# Substitutions in a nanobody directed at a bacterial terminase

Target, bacterial terminase (possibly a single domain): MSLADEVKELTGGRSVSAFDRVAVETVAALSYRLKEARLVLEEEGCVVDGRPHPATEVEARCSAELRGWVRSRPDLFGEQKSSGPSGLRKFEPKIV

Starting nanobody, numbered sequentially along the chain: EVQLVESGGGLVQAGGSLRLSCVASGITVRTSFLAWYRQPPGNERDWVATIDGSSIDYADSVKGRFTVSRDNAKNTLYLQMNSLEPEDTATYYCWDALDLIWGQGTLVTVSS

A model of the two together, with the target as the first chain:
């Protein structure tokens, strides 16, 4: 059995379709940026010197994009990595 | 640790109403990106609604019948379901997109 065959078996072939992998990575990046923007706004306030904090634009854009992904690709969010005990559920993208 | 616990599911007749609750801990509902999903028996999980800040989106199949809200003091997300149909029968889950955490679900059965 070749090394390539072993990698294929361990990952279930190509593991994850290229498009679905890109989509999952995009969602993860949006989630991270949104969380970071909210931490900044929580610490510094959303209005500084009578003007919106720059992070408010990051927050608004990331929120809108993430909502678009949730609406257009609900299939990416509907699967779970494991069906373990109650309360131990986590979003896990399909890995193909 | 982040936890989401759904409750309020049960058996209801078509045309009836239910309110589901999702009590959160380890996060603040006011500043979280939260959603409701549902999984009909033997089918894939479907998106129902999203709430992030003042922005609320609904799936076309539930728009006008379902309402998402939150109570920041109780750190709880709600799903008010009116005019229920047998097709609404599913296990309902709340989801936190920022922490990628699911609740354990609450079953809603709508009888004809």
């Amino acid at each position: 059995m070749s090394l390539a065959d072993e990698v294929k078996e361990l990952t279930g072939g190509r593991s994850v379709s290229a498009f679905d992998r890109v989509a999952v990575e995009t969602v993860a990046a949006l989630s991270y940026r949104l969380k970071e923007a909210r931490l900044v706004l929580e610490e510094e306030g959303c209005v500084v010197d009578g003007r919106p904090h720059p992070a408010t634009e990051v927050e608004a854009r990331c929120s809108a994009e993430l909502r678009g992904w949730v609406r257009s690709r609900p299939d990416l969010f509907g699967e779970q990595k494991s069906s373990g005990p109650s309360g131990l559920r986590k979003f896990e993208p399909k890995i193909v | 640790e982040v936890q989401l616990v759904e409750s309020g599911g049960g058996l209801v007749q078509a045309g009836g109403s239910l309110r589901l609750s999702c009590v959160a801990s380890g996060i603040t509902v006011r500043t979280s990106f939260l959603a409701w999903y549902r999984q009909p028996p033997g089918n894939e999980r479907d998106w129902v609604a999203t709430i992030d800040g003042s922005s609320i989106d609904y799936a076309d199949s539930v728009k006008g019948r379902f309402t998402v809200s939150r109570d920041n003091a109780k750190n709880t997300l709600y799903l008010q379901m009116n005019s229920l149909e047998p097709e609404d029968t599913a296990t309902y889950y709340c989801w936190d997109a920022l922490d990628l955490i699911w609740g354990q679900g609450t079953l809603v059965t709508v009888s004809s």

All complexes described here are computed models, and all binding outcomes are predictions drawn from them, not measurements.

## 1. Position 95

p.Trp95Ser is predicted to leave the binder's hold on the target far looser than that of the incumbent, the best design so far and here the starting one. Trp95, in CDR3, packs against target Val70 and Phe77. The variant has no reliable pose, but a small, polar serine probably leaves this hydrophobic patch uncovered.

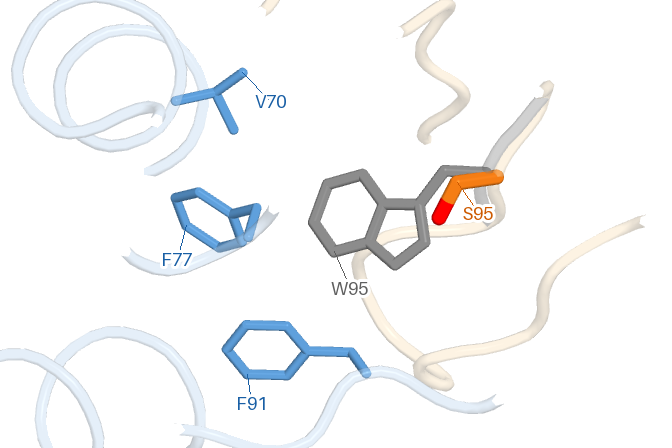
p.Trp95Ser on the incumbent's pose beside target Val70, Phe77 and Phe91, with the old side chain gray, the new one orange and target residues blue. Each close-up shows one of several predicted models, with close polar atoms joined by dashes; the text counts only contacts that most of the models share.

## 2. Positions 31, 32, 52 and 100

The variant combining p.Thr31Gly, p.Ser32Asp, p.Asp52Gly and p.Leu100Ile is expected to lose much of its affinity. In the incumbent, target Arg38 hydrogen-bonds to the Thr31 backbone, grazes Ser32 and forms a salt bridge with Asp52. Binder Asp52 also bonds to target Ser63, and Leu100 rests on target Phe91. Glycine cannot replace the carboxylate, although no single cause can be assigned and no dependable pose emerges.

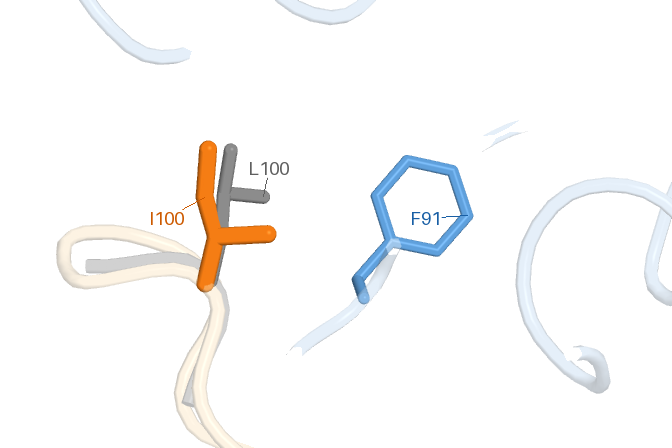
p.Leu100Ile on the incumbent's pose, with target Phe91.

## 3. Position 57

Given p.Asp57Gln, predicted binding drops. Asp57, in CDR2, forms a salt bridge with target Arg67. Glutamine can hydrogen-bond but is longer and neutral, so the lost charge pairing is a likely cause, though the variant's placement is uncertain.

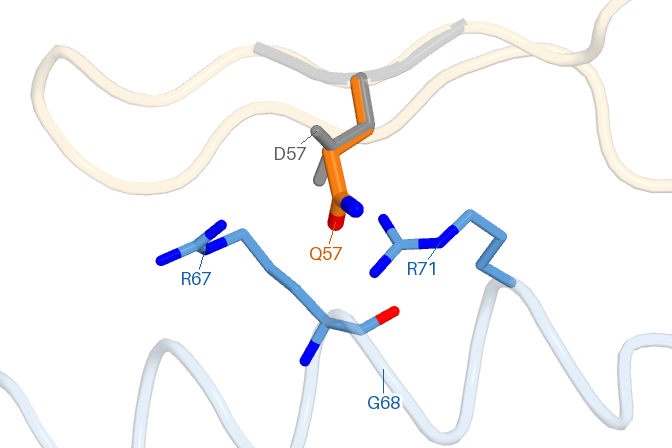
p.Asp57Gln on the incumbent's pose, with target Arg67, Gly68 and Arg71.

## 4. Positions 33, 50, 52 and 101

With p.Phe33Trp, p.Thr50Asp, p.Asp52Trp and p.Ile101Val, the candidate is modeled as a far weaker binder than the incumbent. Phe33, in CDR1, sits against target Leu34, Leu66, Arg67 and Val70, while Thr50 meets target Arg67 and Ile101 meets target Lys90. The tryptophans may crowd the site, and Trp52 cannot form a salt bridge with target Arg38. No convincing pose is available to test either idea.

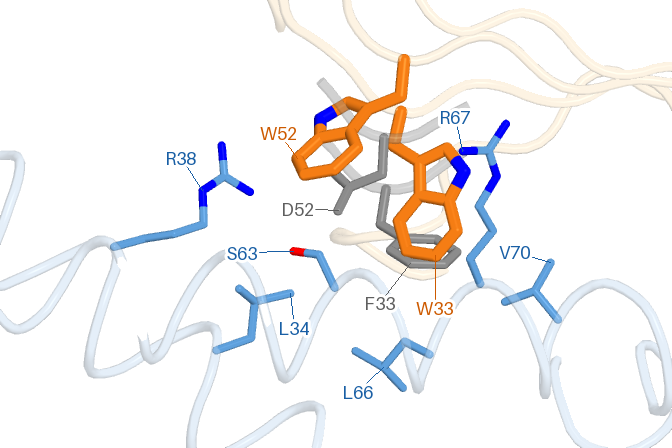
p.Phe33Trp and p.Asp52Trp, with target Leu34, Arg38, Ser63, Leu66, Arg67 and Val70.

## 5. Positions 33, 50, 95 and 97

With p.Phe33Trp, p.Thr50Ser, p.Trp95Tyr and p.Ala97Ser, the predicted grip loosens sharply. Binder Phe33 and Trp95 both cover target Val70, so resizing them together may spoil a shared fit. Serine also trims Thr50 beside target Arg67 and adds polarity at Ala97, whose backbone bonds to target Ser31. The pose is unresolved and the effects are inseparable.

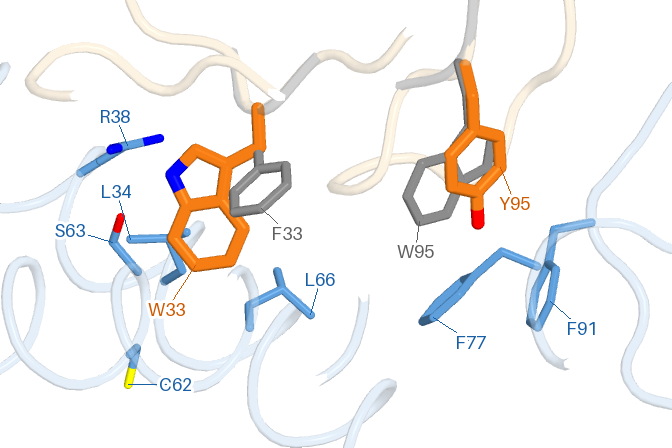
p.Phe33Trp and p.Trp95Tyr on the incumbent's pose, with target Leu34, Arg38, Cys62, Ser63, Leu66, Phe77 and Phe91.

## 6. Position 55

p.Ser55Arg leaves the predicted hold about as it was. Like the serine, this CDR2 arginine lies against target Arg67, but it brings like charges close together. The pose shifts, and binder Tyr37 gains a hydrogen bond to the target Val70 backbone. Binder Trp47, Thr50 and Asp52 lose contact with target Pro74, Arg67 and Ser63, respectively. Gains and losses apparently cancel, and Ser55 is retained.

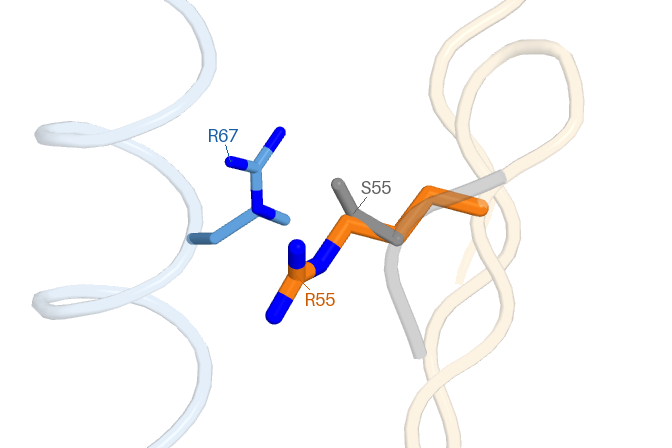
p.Ser55Arg beside target Arg67.

## 7. Positions 100 and 101

The variant carrying p.Leu100Pro and p.Ile101Trp is expected to lose affinity heavily. The original CDR3 residues rest on target Phe91 and Lys90, respectively. Proline constrains the backbone and tryptophan adds bulk, so either might distort the loop, but the model does not settle on a pose.

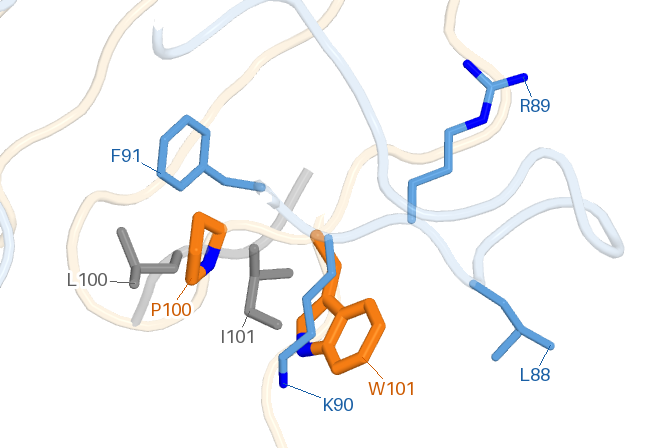
p.Leu100Pro and p.Ile101Trp on the incumbent's pose, with target Leu88, Arg89, Lys90 and Phe91.

## 8. Positions 31 and 57

Given p.Thr31Gln and p.Asp57Tyr, computed binding drops steeply, and no trustworthy pose remains. Binder Thr31 bonds to target Arg38 through its backbone, which glutamine could in principle also do. Tyr57 cannot keep the salt bridge to target Arg67, making it the likelier, though unproven, cause.

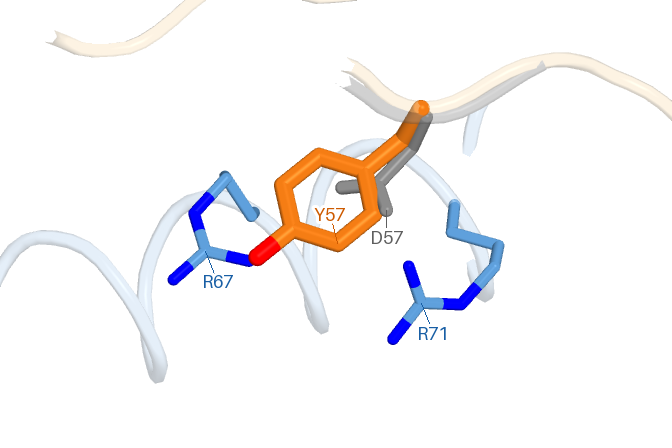
p.Asp57Tyr on the incumbent's pose, with target Arg67 and Arg71.

## 9. Positions 28, 32, 97 and 99

With p.Thr28Asn, p.Ser32Thr, p.Ala97Phe and p.Asp99Asn, the candidate is predicted to be a stronger binder and becomes the incumbent. Phe97 keeps the backbone bond to target Ser31 and adds packing against target Leu10, Val70 and Phe77. Asn99 replaces a salt bridge to target Lys35 with a hydrogen bond. In CDR1, position 28 still has no lasting contact, and position 32 still only grazes target Arg38.

As the pose shifts, binder Trp95 leaves target Val70 and Phe77, Leu98 packs against target Ser31, and Leu100 moves from target Phe91 to Glu9 and Leu10. Hydrophobic burial at position 97 is a plausible contributor, but the gain belongs to the whole set.

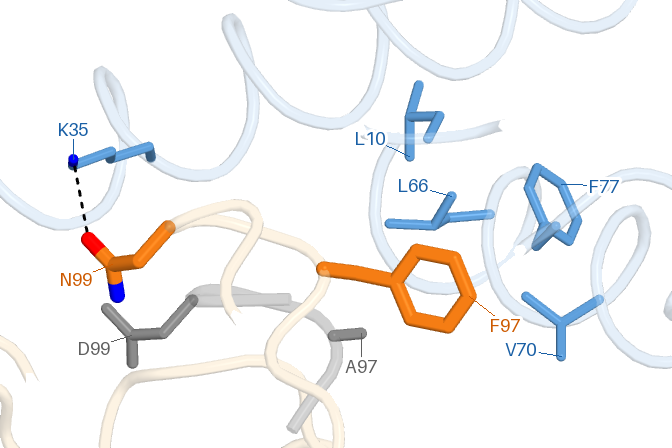
p.Ala97Phe and p.Asp99Asn, with target Leu10, Lys35, Leu66, Val70 and Phe77.

## 10. Positions 32 and 100

With p.Thr32Ser and p.Leu100Ile, the modeled grip loosens. Position 32 still brushes target Arg38, while Ile100 keeps target Glu9 and Leu10 but no longer reaches Glu6. In a shifted pose, binder Phe33 gains contact with target Leu34, and Phe97 loses its backbone bond to target Ser31. The lost contacts may matter, but either substitution could be responsible.

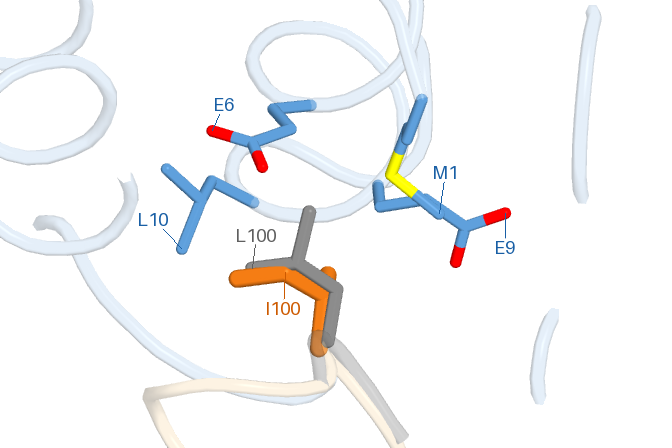
p.Leu100Ile, with target Met1, Glu6, Glu9 and Leu10.

## 11. Position 32

p.Thr32Ser alone leaves the predicted hold far looser. Both residues make only marginal contact with target Arg38, so the contacts do not explain the result. Threonine's branched side chain may help to shape CDR1. This substitution could also account for the decline in candidate 10.

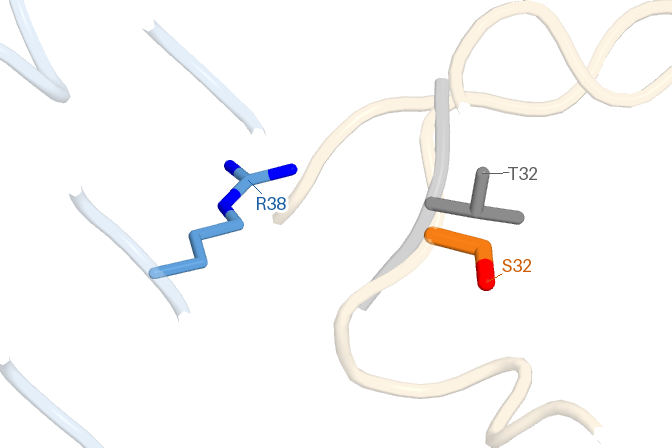
p.Thr32Ser beside target Arg38.

## 12. Position 31

The p.Thr31Ile variant is expected to keep roughly the incumbent's affinity. Isoleucine preserves the backbone bond to target Arg38 and adds contact with target Glu42, while binder Leu100 picks up target Met1. These additions bring no clear benefit, perhaps because they bury little hydrophobic surface, and Thr31 stays.

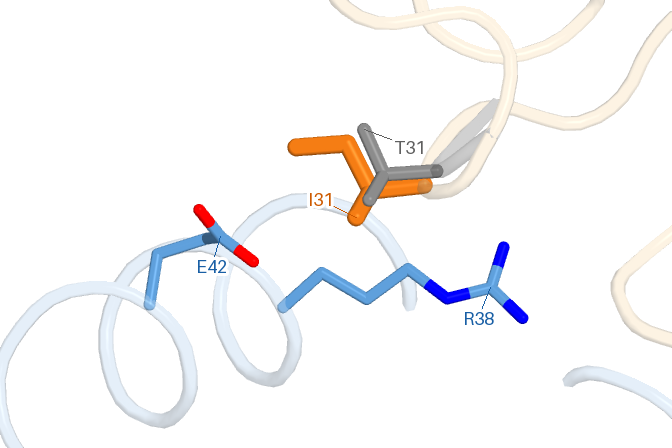
p.Thr31Ile, with target Arg38 and Glu42.

## 13. Positions 33 and 52

Given p.Phe33Asn and p.Asp52Thr, predicted binding falls sharply. Asparagine removes the ring that covers target Leu66, Arg67 and Val70. Threonine lacks the charge that pairs with target Arg38 and may not maintain the bond to target Ser63. Either loss could matter, and the variant cannot be placed reliably.

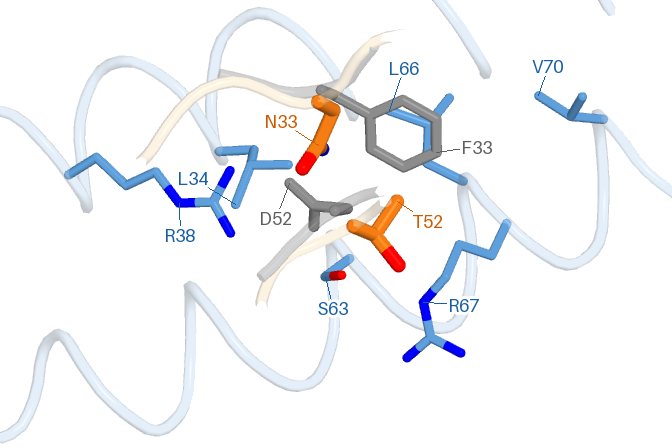
p.Phe33Asn and p.Asp52Thr on the incumbent's pose, with target Leu34, Arg38, Ser63, Leu66, Arg67 and Val70.

## 14. Positions 30 and 100

With p.Arg30Ser and p.Leu100Ile, the candidate is modeled as a stronger binder, and both substitutions are carried forward. Position 30, in CDR1, makes no persistent contact before or after, and Ile100 meets target Glu6, Glu9 and Leu10 just as leucine does. The contacts therefore offer no explanation. Removing a positive charge may suit the target's arginine-rich face, but neither change is tested alone.

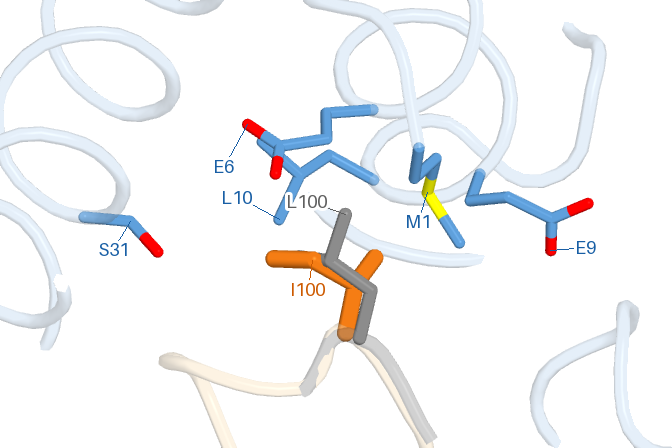
p.Leu100Ile, with target Met1, Glu6, Glu9, Leu10 and Ser31.

## 15. Position 97

With p.Phe97Leu, the predicted grip tightens, and this candidate becomes the incumbent. Phe97 packs against target Val70 and Phe77 and bonds through its backbone to target Ser31, whereas Leu97 lies against target Val27 and Leu66. Binder Trp95 regains target Val70, and Leu98 gains a backbone bond to target Lys35.

In the binder framework, Tyr37 leaves target Val70 and bonds to the Pro74 backbone instead, while Arg45 loses its bond to the target Phe77 backbone. The smaller, flexible leucine seems to fit between the target helices while leaving room for binder Trp95.

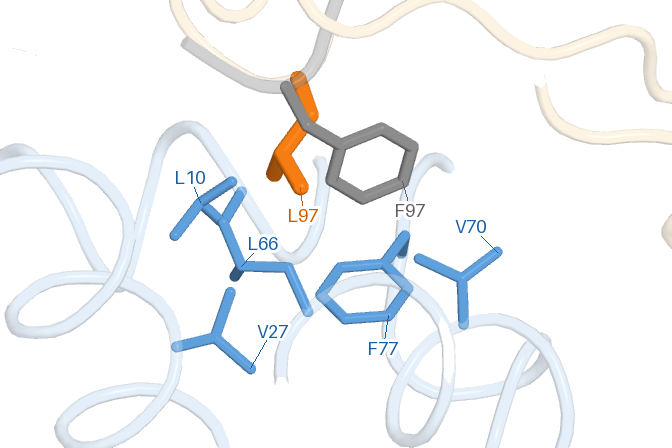
p.Phe97Leu, with target Leu10, Val27, Leu66, Val70 and Phe77.

## 16. Positions 52, 53, 55 and 98

Together, p.Asp52His, p.Gly53Gln, p.Ser55Tyr and p.Leu98Asp leave the computed hold far looser, with no credible pose. His52 removes the acidic partner of target Arg38, and Gln53 and Tyr55 add bulk near target Arg38 and Arg67, respectively. Binder Leu98 packs against target Ser31, Leu34 and Lys35, where aspartate might pair with the lysine but would cover the leucine poorly. Any of these changes could contribute.

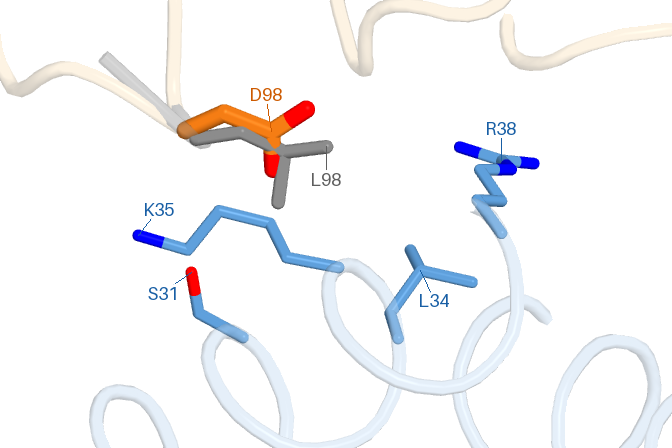
p.Leu98Asp on the incumbent's pose, with target Ser31, Leu34, Lys35 and Arg38.

## 17. Positions 55, 57, 97 and 100

The variant with p.Ser55Arg, p.Asp57Asn, p.Leu97Ala and p.Ile100Leu is expected to lose much of its affinity. Binder Asp57 now forms salt bridges with target Arg67 and Arg71, so neutralizing it while adding Arg55 probably makes CDR2 too positive. Ala97 likely falls short of target Val27 and Leu66, while Leu100 is a conservative change beside target Glu6, Glu9 and Leu10. The pose is uncertain, as is each substitution's share.

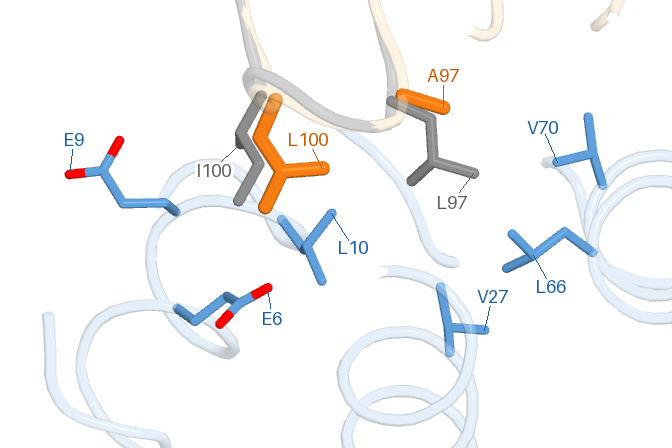
p.Leu97Ala and p.Ile100Leu on the incumbent's pose, with target Glu6, Glu9, Leu10, Val27, Leu66 and Val70.

## 18. Positions 33, 52, 57 and 97

Given p.Phe33Val, p.Asp52Gln, p.Asp57Tyr and p.Leu97Tyr, predicted binding drops markedly. CDR2 loses the acids that pair with target Arg38, Arg67 and Arg71. Val33 offers less surface to target Leu66 and Val70, and Tyr97 brings a polar-tipped ring to the site by target Val27 and Leu66. Without a firm pose, these possible causes cannot be separated.

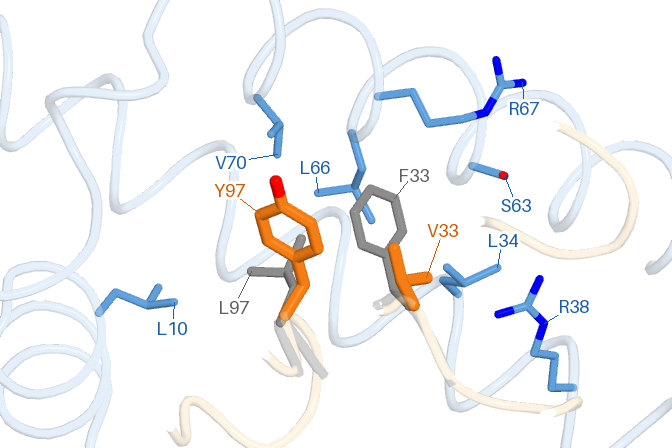
p.Phe33Val and p.Leu97Tyr on the incumbent's pose, with target Leu10, Leu34, Arg38, Ser63, Leu66, Arg67 and Val70.

## 19. Positions 57 and 95

With p.Asp57Gly and p.Trp95Tyr, the candidate is modeled as a far weaker binder. Glycine gives up the salt bridges to target Arg67 and Arg71, and tyrosine is smaller and more polar than the tryptophan covering target Val70 and Phe77. Both may be costly, although the variant's pose remains in doubt.

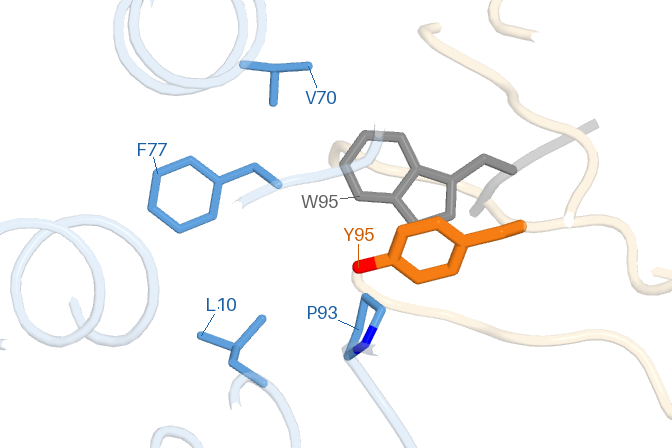
p.Trp95Tyr, with target Leu10, Val70, Phe77 and Pro93.

## Final design and preferences of the target

Candidate 15 is the best overall, with a confidently modeled interface and far stronger predicted binding than the starting design. It carries p.Thr28Asn, p.Arg30Ser, p.Ser32Thr, p.Ala97Leu, p.Asp99Asn and p.Leu100Ile.

Final sequence: EVQLVESGGGLVQAGGSLRLSCVASGINVSTTFLAWYRQPPGNERDWVATIDGSSIDYADSVKGRFTVSRDNAKNTLYLQMNSLEPEDTATYYCWDLLNIIWGQGTLVTVSS

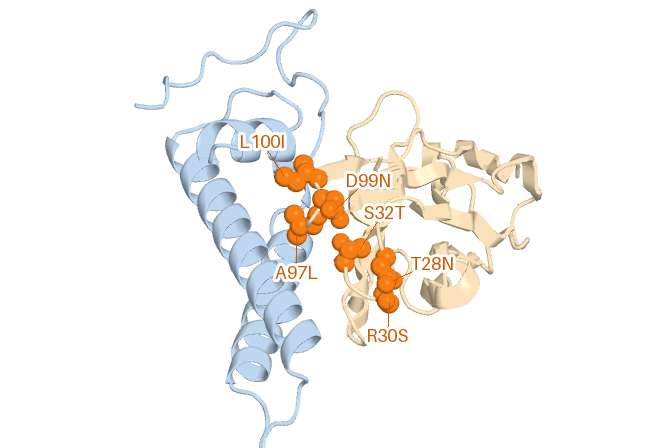
The final complex, with the target pale blue, the binder pale orange and side chains that differ from the start as orange spheres.

The predictions favor a hydrophobic center: binder Phe33 over target Leu66, Arg67 and Val70, Trp95 over target Val70 and Phe77, and leucine rather than phenylalanine at position 97 against target Val27 and Leu66. Binder Leu98 and Ile100 extend this nonpolar surface to target Leu34 and Leu10, while framework Tyr37 and Trp47 cover target Pro74.

Beside that center, the models favor acids in CDR2, with Asp52 facing target Arg38 and Ser63, and Asp57 facing target Arg67 and Arg71. They also favor threonine over serine at binder position 32, despite its slight contact. Binder Ile31 and Arg55 are each tolerated without clear gain.

The predictions argue most directly against neutralizing binder Asp57, shrinking Trp95 to serine or reverting Thr32. Replacing binder Phe33 or Asp52 also appears best avoided, although that evidence comes only from combined substitutions.